Target, a tetratricopeptide repeat protein from Actinomycetes (possibly a single domain of it): STLLSRANLASAYASAGRTAEAIPLYERTLTDSERILGPHHPDTLVTRDNLASLRGSDDGVPADGSDQ

Starting binder, a nanobody (VHH): QVQLVESGGGLVQPGGSLRLSCAASGFTSSEFRRSRVGWFRQAPGQGLEAVAAIFGSPGGTYYADSVKGRFTISRDNSKNTLYLQMNSLRAEDTAVYYCAANVRRYGTDLYYYDYWGQGTLVTVSS

In silico complex, binder last:
Amino acid sequence: STLLSRANLASAYASAGRTAEAIPLYERTLTDSERILGPHHPDTLVTRDNLASLRGSDDGVPADGSDQ
Amino acid sequence: QVQLVESGGGLVQPGGSLRLSCAASGFTSSEFRRSRVGWFRQAPGQGLEAVAAIFGSPGGTYYADSVKGRFTISRDNSKNTLYLQMNSLRAEDTAVYYCAANVRRYGTDLYYYDYWGQGTLVTVSS
Repeated sequence: STLLSRANLASAYASAGRTAEAIPLYERTLTDSERILGPHHPDTLVTRDNLASLRGSDDGVPADGSDQ
Repeated sequence: QVQLVESGGGLVQPGGSLRLSCAASGFTSSEFRRSRVGWFRQAPGQGLEAVAAIFGSPGGTYYADSVKGRFTISRDNSKNTLYLQMNSLRAEDTAVYYCAANVRRYGTDLYYYDYWGQGTLVTVSS
């Protein structure tokens, strides 16, 4: 499937709070996007940011679904 | 409701500078800090162009090639405000400028934003 189709599915899972399903899809999408489009391409930046947000990285957002 | 209000547009001569501001309201305590935010523009008869964006994660600033080195995007999280410093302005920078915020953080491309401001007109003319 295309990068866009995989990213759309990951975004749907993430928006539904289904983090465990979303993370592997974003990981694969990020790997492919970095290879195909490059690490500085805007679509790569969006995918990287989505994955970091799901993992609760710099902002400390808990994976347990705390209010935003 | 989240609301974005731009200000700072106006008429300026080529080579001049302007600073646009975007005041955000309706965000919860940490939502603005974690939002993707950006500036977009639309010239008469043209499509919408992404000008600059800030992402929340490492590597997280984007500039269009047409503005690199002349424009600087920044934000002040304590004031829930996004800025665009525009230097060395050119006639082709004439456009309505919009700020945008993505609070959901799971869009699929650079143009995926939940909230948009009303726009502020920048005219660069002699």

The site is mostly helical, taking in target residues from A7 to S15 and from P42 to S57, along with Y26 and the loop residue H40. Numbering runs sequentially along each chain and follows no antibody scheme. All structures are modeled, and every effect on binding is a prediction, not a measurement. Each step is compared with its parent, the best design up to that point.

Step 1 combines F55Y in CDR2 with R105L in CDR3. What the pair is predicted to do to binding is weaken it. One change adds a hydroxyl and the other removes a positive charge, but neither parent nor variant is placed reliably on the target, so contacts offer no explanation.

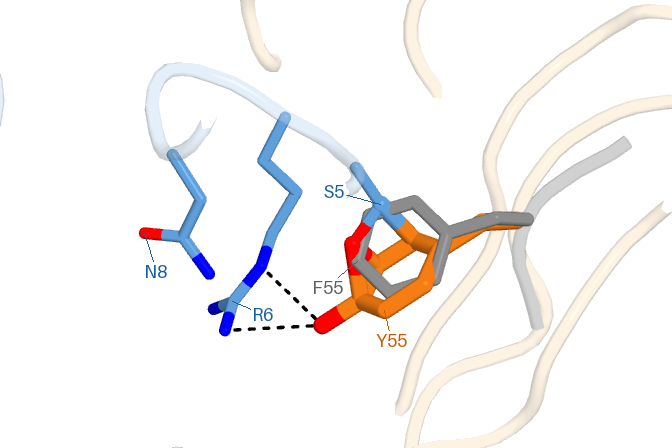
F55Y near target S5, R6 and N8, with the parent laid onto the variant's pose, the old side chain in gray, the new in orange and target residues in blue. The close-ups each come from a single predicted structure, whose polar contacts are dashed; the discussion ignores those that don't recur across predictions.

Step 2 makes R105L alone. As a result, predicted affinity decreases. The binding geometry is still uncertain, but leucine here is unfavorable even without F55Y.

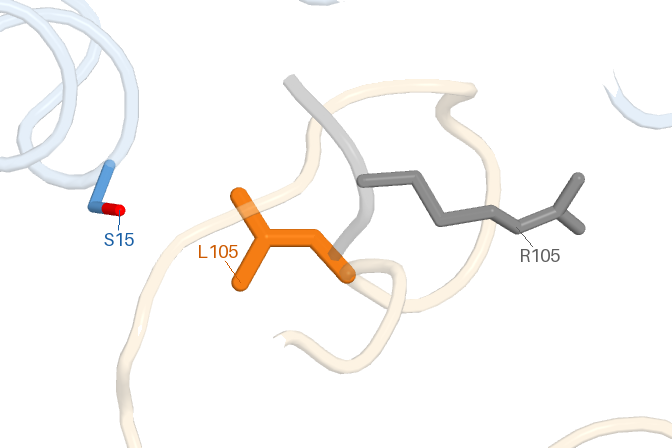
R105L near target S15, with the parent laid onto the variant's pose.

Step 3 makes R36A in CDR1. For this variant, we'd expect binding to be weaker than the parent's. A long, charged side chain shrinks to a methyl group, though no dependable contacts show why that matters.

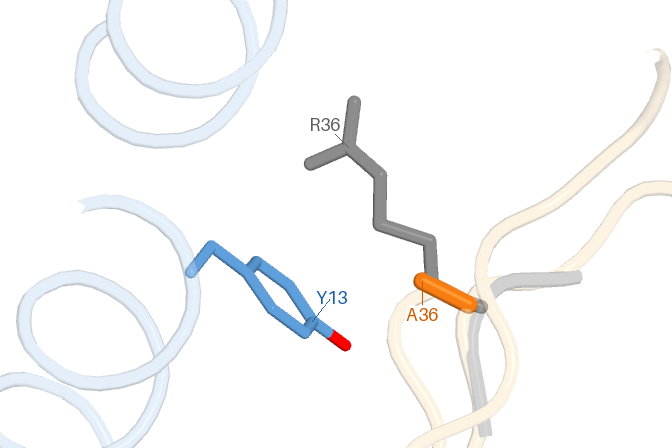
R36A near target Y13, with the parent laid onto the variant's pose.

Step 4 makes R105S, which leaves predicted binding about as it is. Small, polar serine seems better tolerated than leucine, but the interface remains unresolved. The starting design stays the parent.

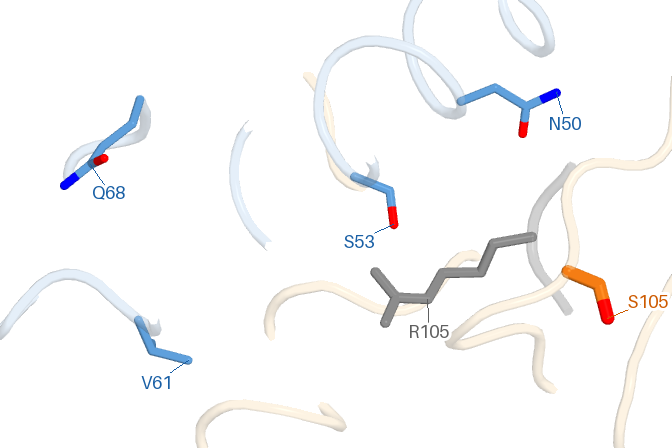
R105S with target N50, S53, V61 and Q68.

Step 5 pairs G56P in CDR2 with G107E in CDR3. As a result, predicted affinity increases, and both changes are carried forward. The binder now takes a well-defined position, with its P56 against target D49 and its E107 in a backbone hydrogen bond with target N50. Replacing flexible glycines may steady the loops, although neither change can be credited separately.

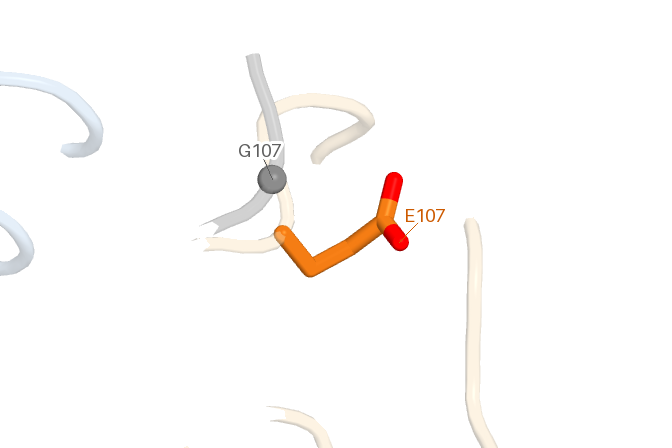
G107E, with no target residue near enough to be drawn.

Step 6 makes R105V, for which we'd expect binding far weaker than the parent's. In the parent, binder R105 hydrogen-bonds to target S53, including its backbone. Valine's side chain cannot form such bonds, which may be why the variant has no settled position.

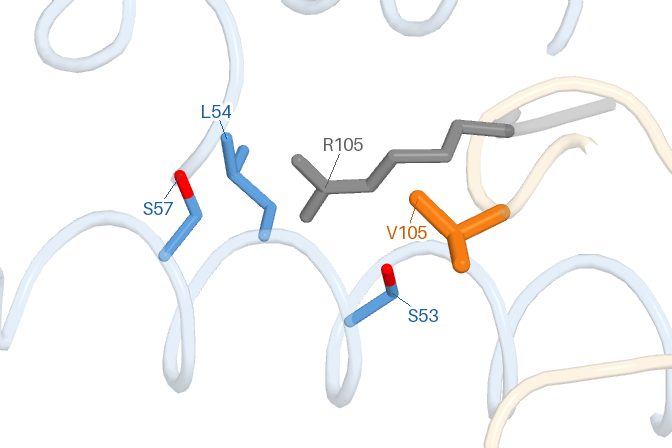
R105V laid onto the parent's pose, with target S53, L54 and S57.

Step 7 combines F55W and R105N. Their predicted effect is to weaken binding greatly. Binder F55 had rested against target L45, V46 and D49 while R105 bonded to target S53, and the variant cannot be placed with confidence. Tryptophan may be too bulky, asparagine too short, or both.

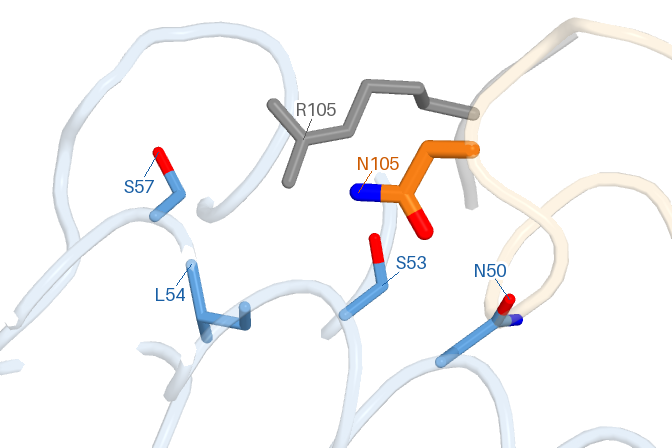
R105N laid onto the parent's pose, with target N50, S53, L54 and S57.

Step 8 makes Y106R in CDR3, and computed affinity falls sharply as a result. Binder Y106 had made a backbone hydrogen bond with target S11 and lain against S11, A14, S15, N50, S53 and L54. A flexible, charged arginine probably substitutes poorly for a ring on this uncharged surface, and the binder's placement becomes uncertain.

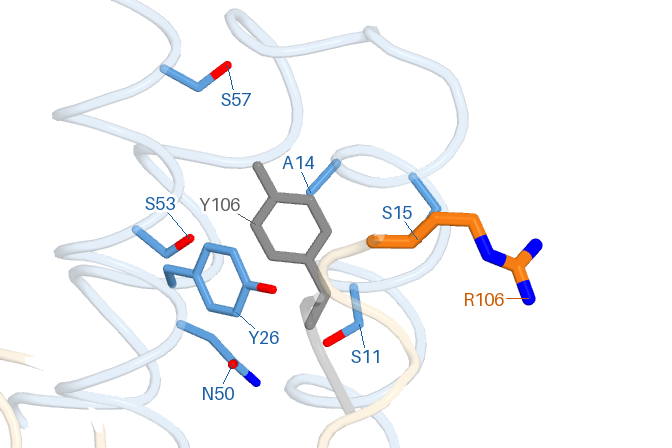
Y106R laid onto the parent's pose, with target residues including S11, A14, S15 and N50.

Step 9 makes Y62N in CDR2. We'd expect this variant to bind much more weakly than the parent. Binder Y62 had leaned on target P42, and no reliable arrangement remains with asparagine. Aromatic rings pair well with proline, a contact that a small amide is unlikely to replace.

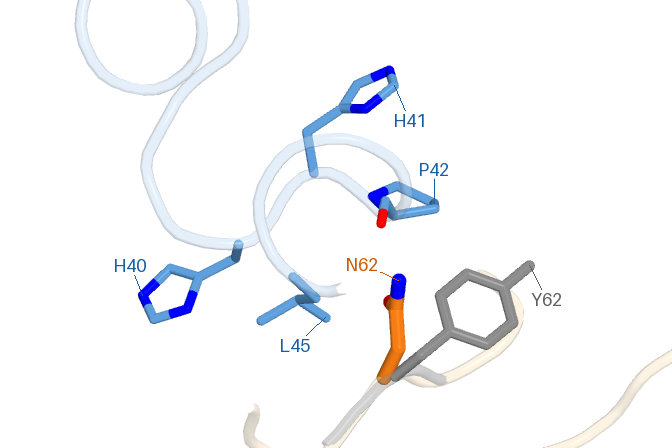
Y62N laid onto the parent's pose, with target H40, H41, P42 and L45.

Step 10 makes G60I in CDR2. What this does to modeled binding is strengthen it greatly, and the variant becomes the parent. Glycine only grazed target L45, whereas isoleucine sits against L45, R48 and D49. The binder also shifts, and its S57 gains packing and hydrogen bonds with target D49, including a backbone bond. Both the added nonpolar surface and these neighboring bonds plausibly contribute.

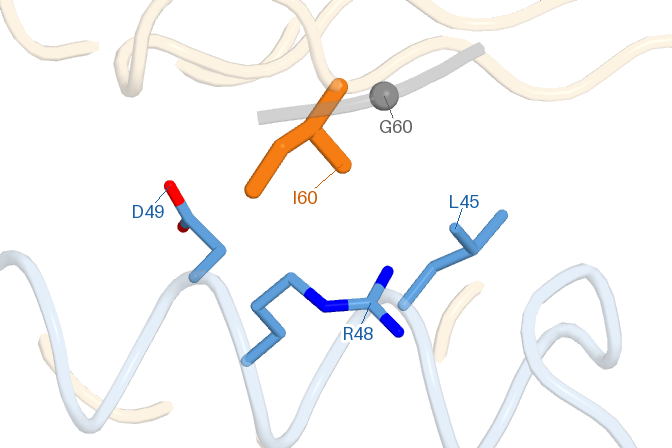
G60I with target L45, R48 and D49.

Step 11 pairs Y106R with Y111F in CDR3. As a result, predicted affinity drops steeply, and the interface is no longer well defined. Binder Y106 had packed broadly and made backbone hydrogen bonds with target S11 and N50, while binder Y111 only brushed target P42. Step 8 suggests that Y106R could account for the loss, but the effect of Y111F alone is unknown.

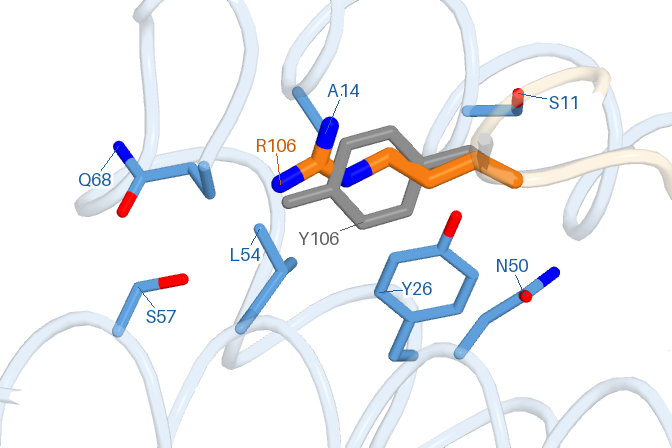
Y106R with target residues including S11, A14, N50 and L54.

Step 12 makes L110I in CDR3. We'd expect binding on par with that of the parent, which is retained. Both isomers contact target P42 and V46, consistent with their similar size and hydrophobicity. The backbone hydrogen bond between binder Y106 and target N50 disappears at little apparent cost.

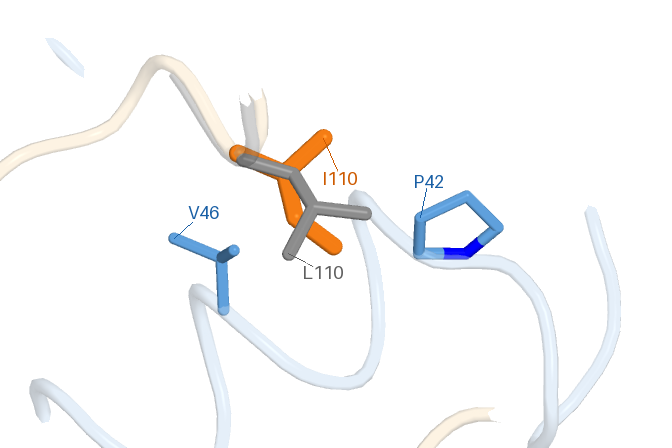
L110I with target P42 and V46.

Step 13 makes L110F. Its predicted effect is to strengthen binding greatly, and it is carried forward. Phenylalanine meets the same target residues, P42 and V46, and binder Y106 again loses its bond with target N50. The contact partners alone do not explain the gain, but a broad ring may cover this nonpolar patch more fully than leucine or isoleucine.

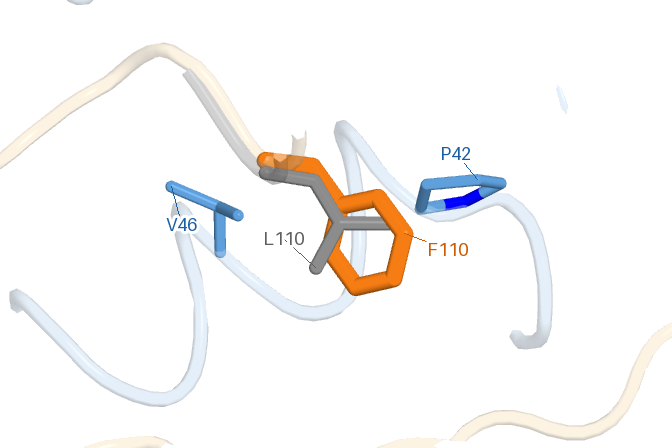
L110F with target P42 and V46.

Step 14 makes Y106S, and predicted affinity decreases sharply as a result. Tyrosine had a backbone hydrogen bond with target S11 and packed against S11, A14, N50 and L54. Serine makes only glancing contact with S11 and N50, and the binder moves. Since a small neutral residue also fares badly, loss of the ring is a likelier common cause than arginine's charge.

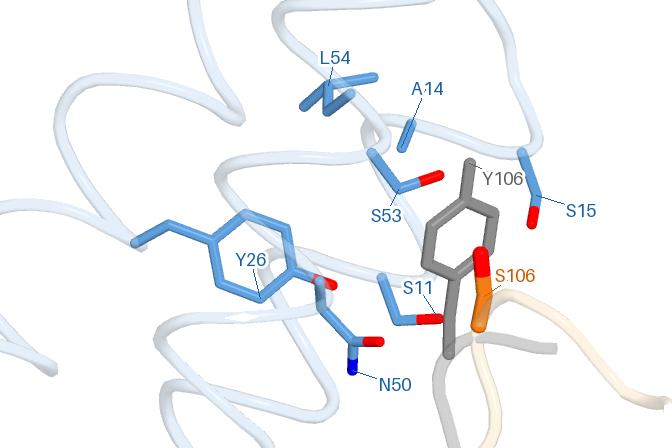
Y106S with target residues including S11, A14, N50 and L54.

Step 15 makes T108L in CDR3, for which we'd expect weaker binding than the parent's. Threonine touches target A7 and hydrogen-bonds to N8, while leucine lies against A7, N8 and S11 without that bond. The binder shifts, and its E107 loses the backbone bond with target N50. The extra packing apparently does not repay the lost polar contacts.

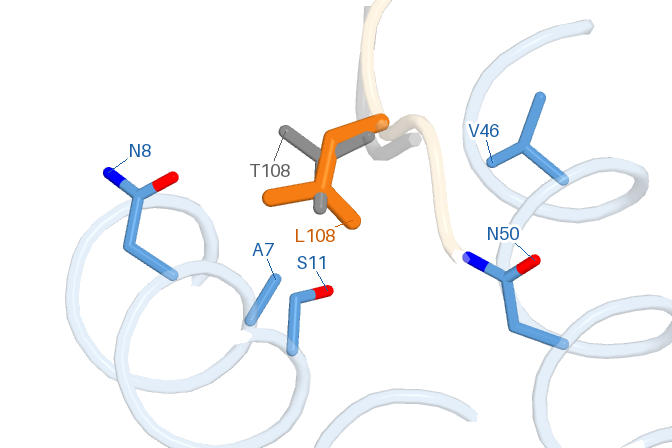
T108L with target A7, N8, S11, V46 and N50.

Step 16 combines I60E and E107D. What they do to computed binding is weaken it greatly. Binder E60 still contacts target L45 and R48 and forms a salt bridge with R48, but no longer packs against D49. In the shifted complex, binder S57 loses a hydrogen bond to target D49, while binder D107 keeps the backbone bond with target N50. A new negative charge near D49 may be unfavorable, though E107D could share responsibility.

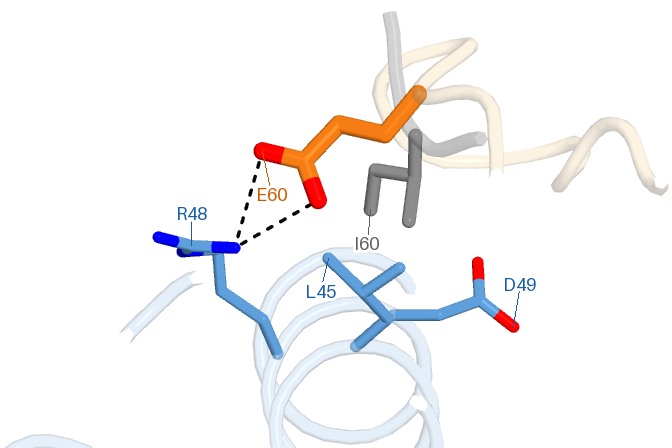
I60E with target L45, R48 and D49.

Step 17 makes Y62R. As a result, expected affinity falls steeply. The parent's Y62 lies against target P42 and L45, and the variant finds no dependable placement. Arginine, like asparagine earlier, probably lacks the flat surface that suits these nonpolar residues.

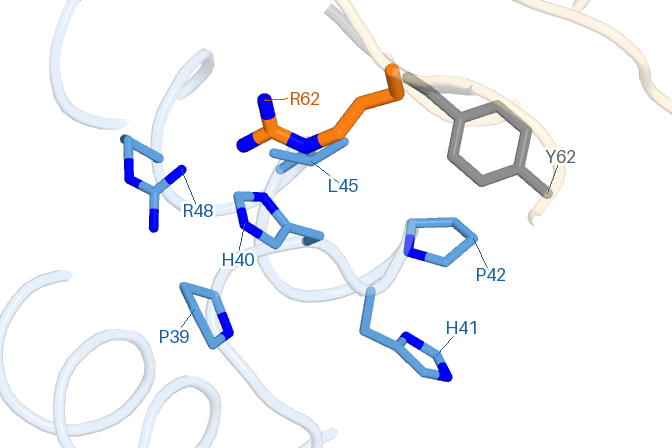
Y62R laid onto the parent's pose, with target residues including H40, P42, L45 and R48.

Step 18 pairs T61S in CDR2 with Y106R. We'd expect binding to be far weaker than the parent's. The binder shifts, and its residue 61 goes from a marginal contact with target L45 to no steady contact. Binder R106 keeps the backbone bond with target S11 but packs only against A14. The reduced packing fits the other results at position 106, although T61S is not tested alone.

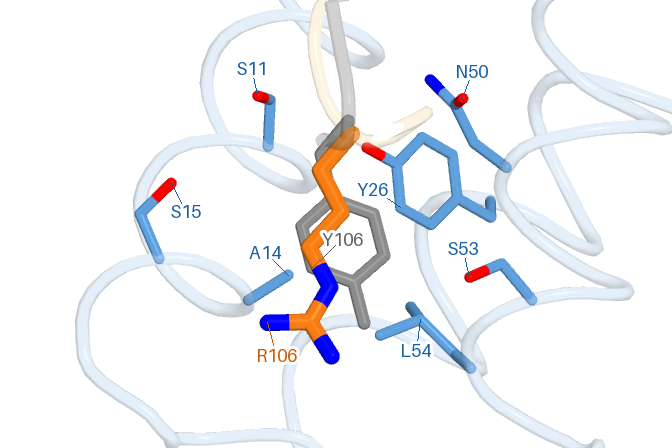
Y106R with target residues including S11, A14, S15 and N50.

The best design is the variant from step 13. It carries G56P, G60I, G107E and L110F, has a confidently modeled interface, and is predicted to bind far better than the start.

Final binder: QVQLVESGGGLVQPGGSLRLSCAASGFTSSEFRRSRVGWFRQAPGQGLEAVAAIFPSPGITYYADSVKGRFTISRDNSKNTLYLQMNSLRAEDTAVYYCAANVRRYETDFYYYDYWGQGTLVTVSS

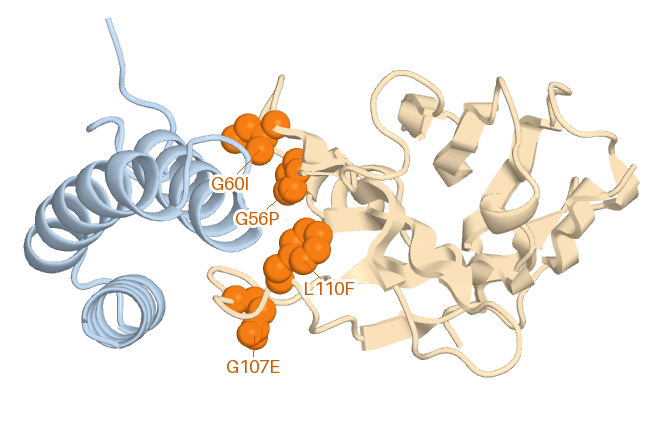
The whole final complex, with the target in pale blue, the binder in pale orange and side chains that differ from the start as orange spheres.

The predictions favor a binder that covers the target's nonpolar P42, L45 and V46 with aromatic side chains, here F55, Y62 and F110. At binder position 110, phenylalanine is preferred to either branched aliphatic residue tried. Beside this patch, they favor a hydrophobic isoleucine at binder position 60, against target L45, R48 and D49, with binder P56 and S57 also engaging D49. In CDR3, they favor tyrosine at 106 to span target S11, A14, N50 and L54, a backbone hydrogen bond between binder E107 and target N50, and a small hydrogen-bonding threonine at 108 facing target N8. The benefit of binder P56 and E107 is shown only as a pair.

The changes to avoid in the binder, according to the models, are small polar or charged replacements for Y62 and Y106, leucine at 108, and aliphatic residues at 105, even though R105 is not among the main contacts of the final interface. Tyrosine or tryptophan at 55 and glutamate at 60 appear only in unfavorable pairs, so the evidence against them is less direct.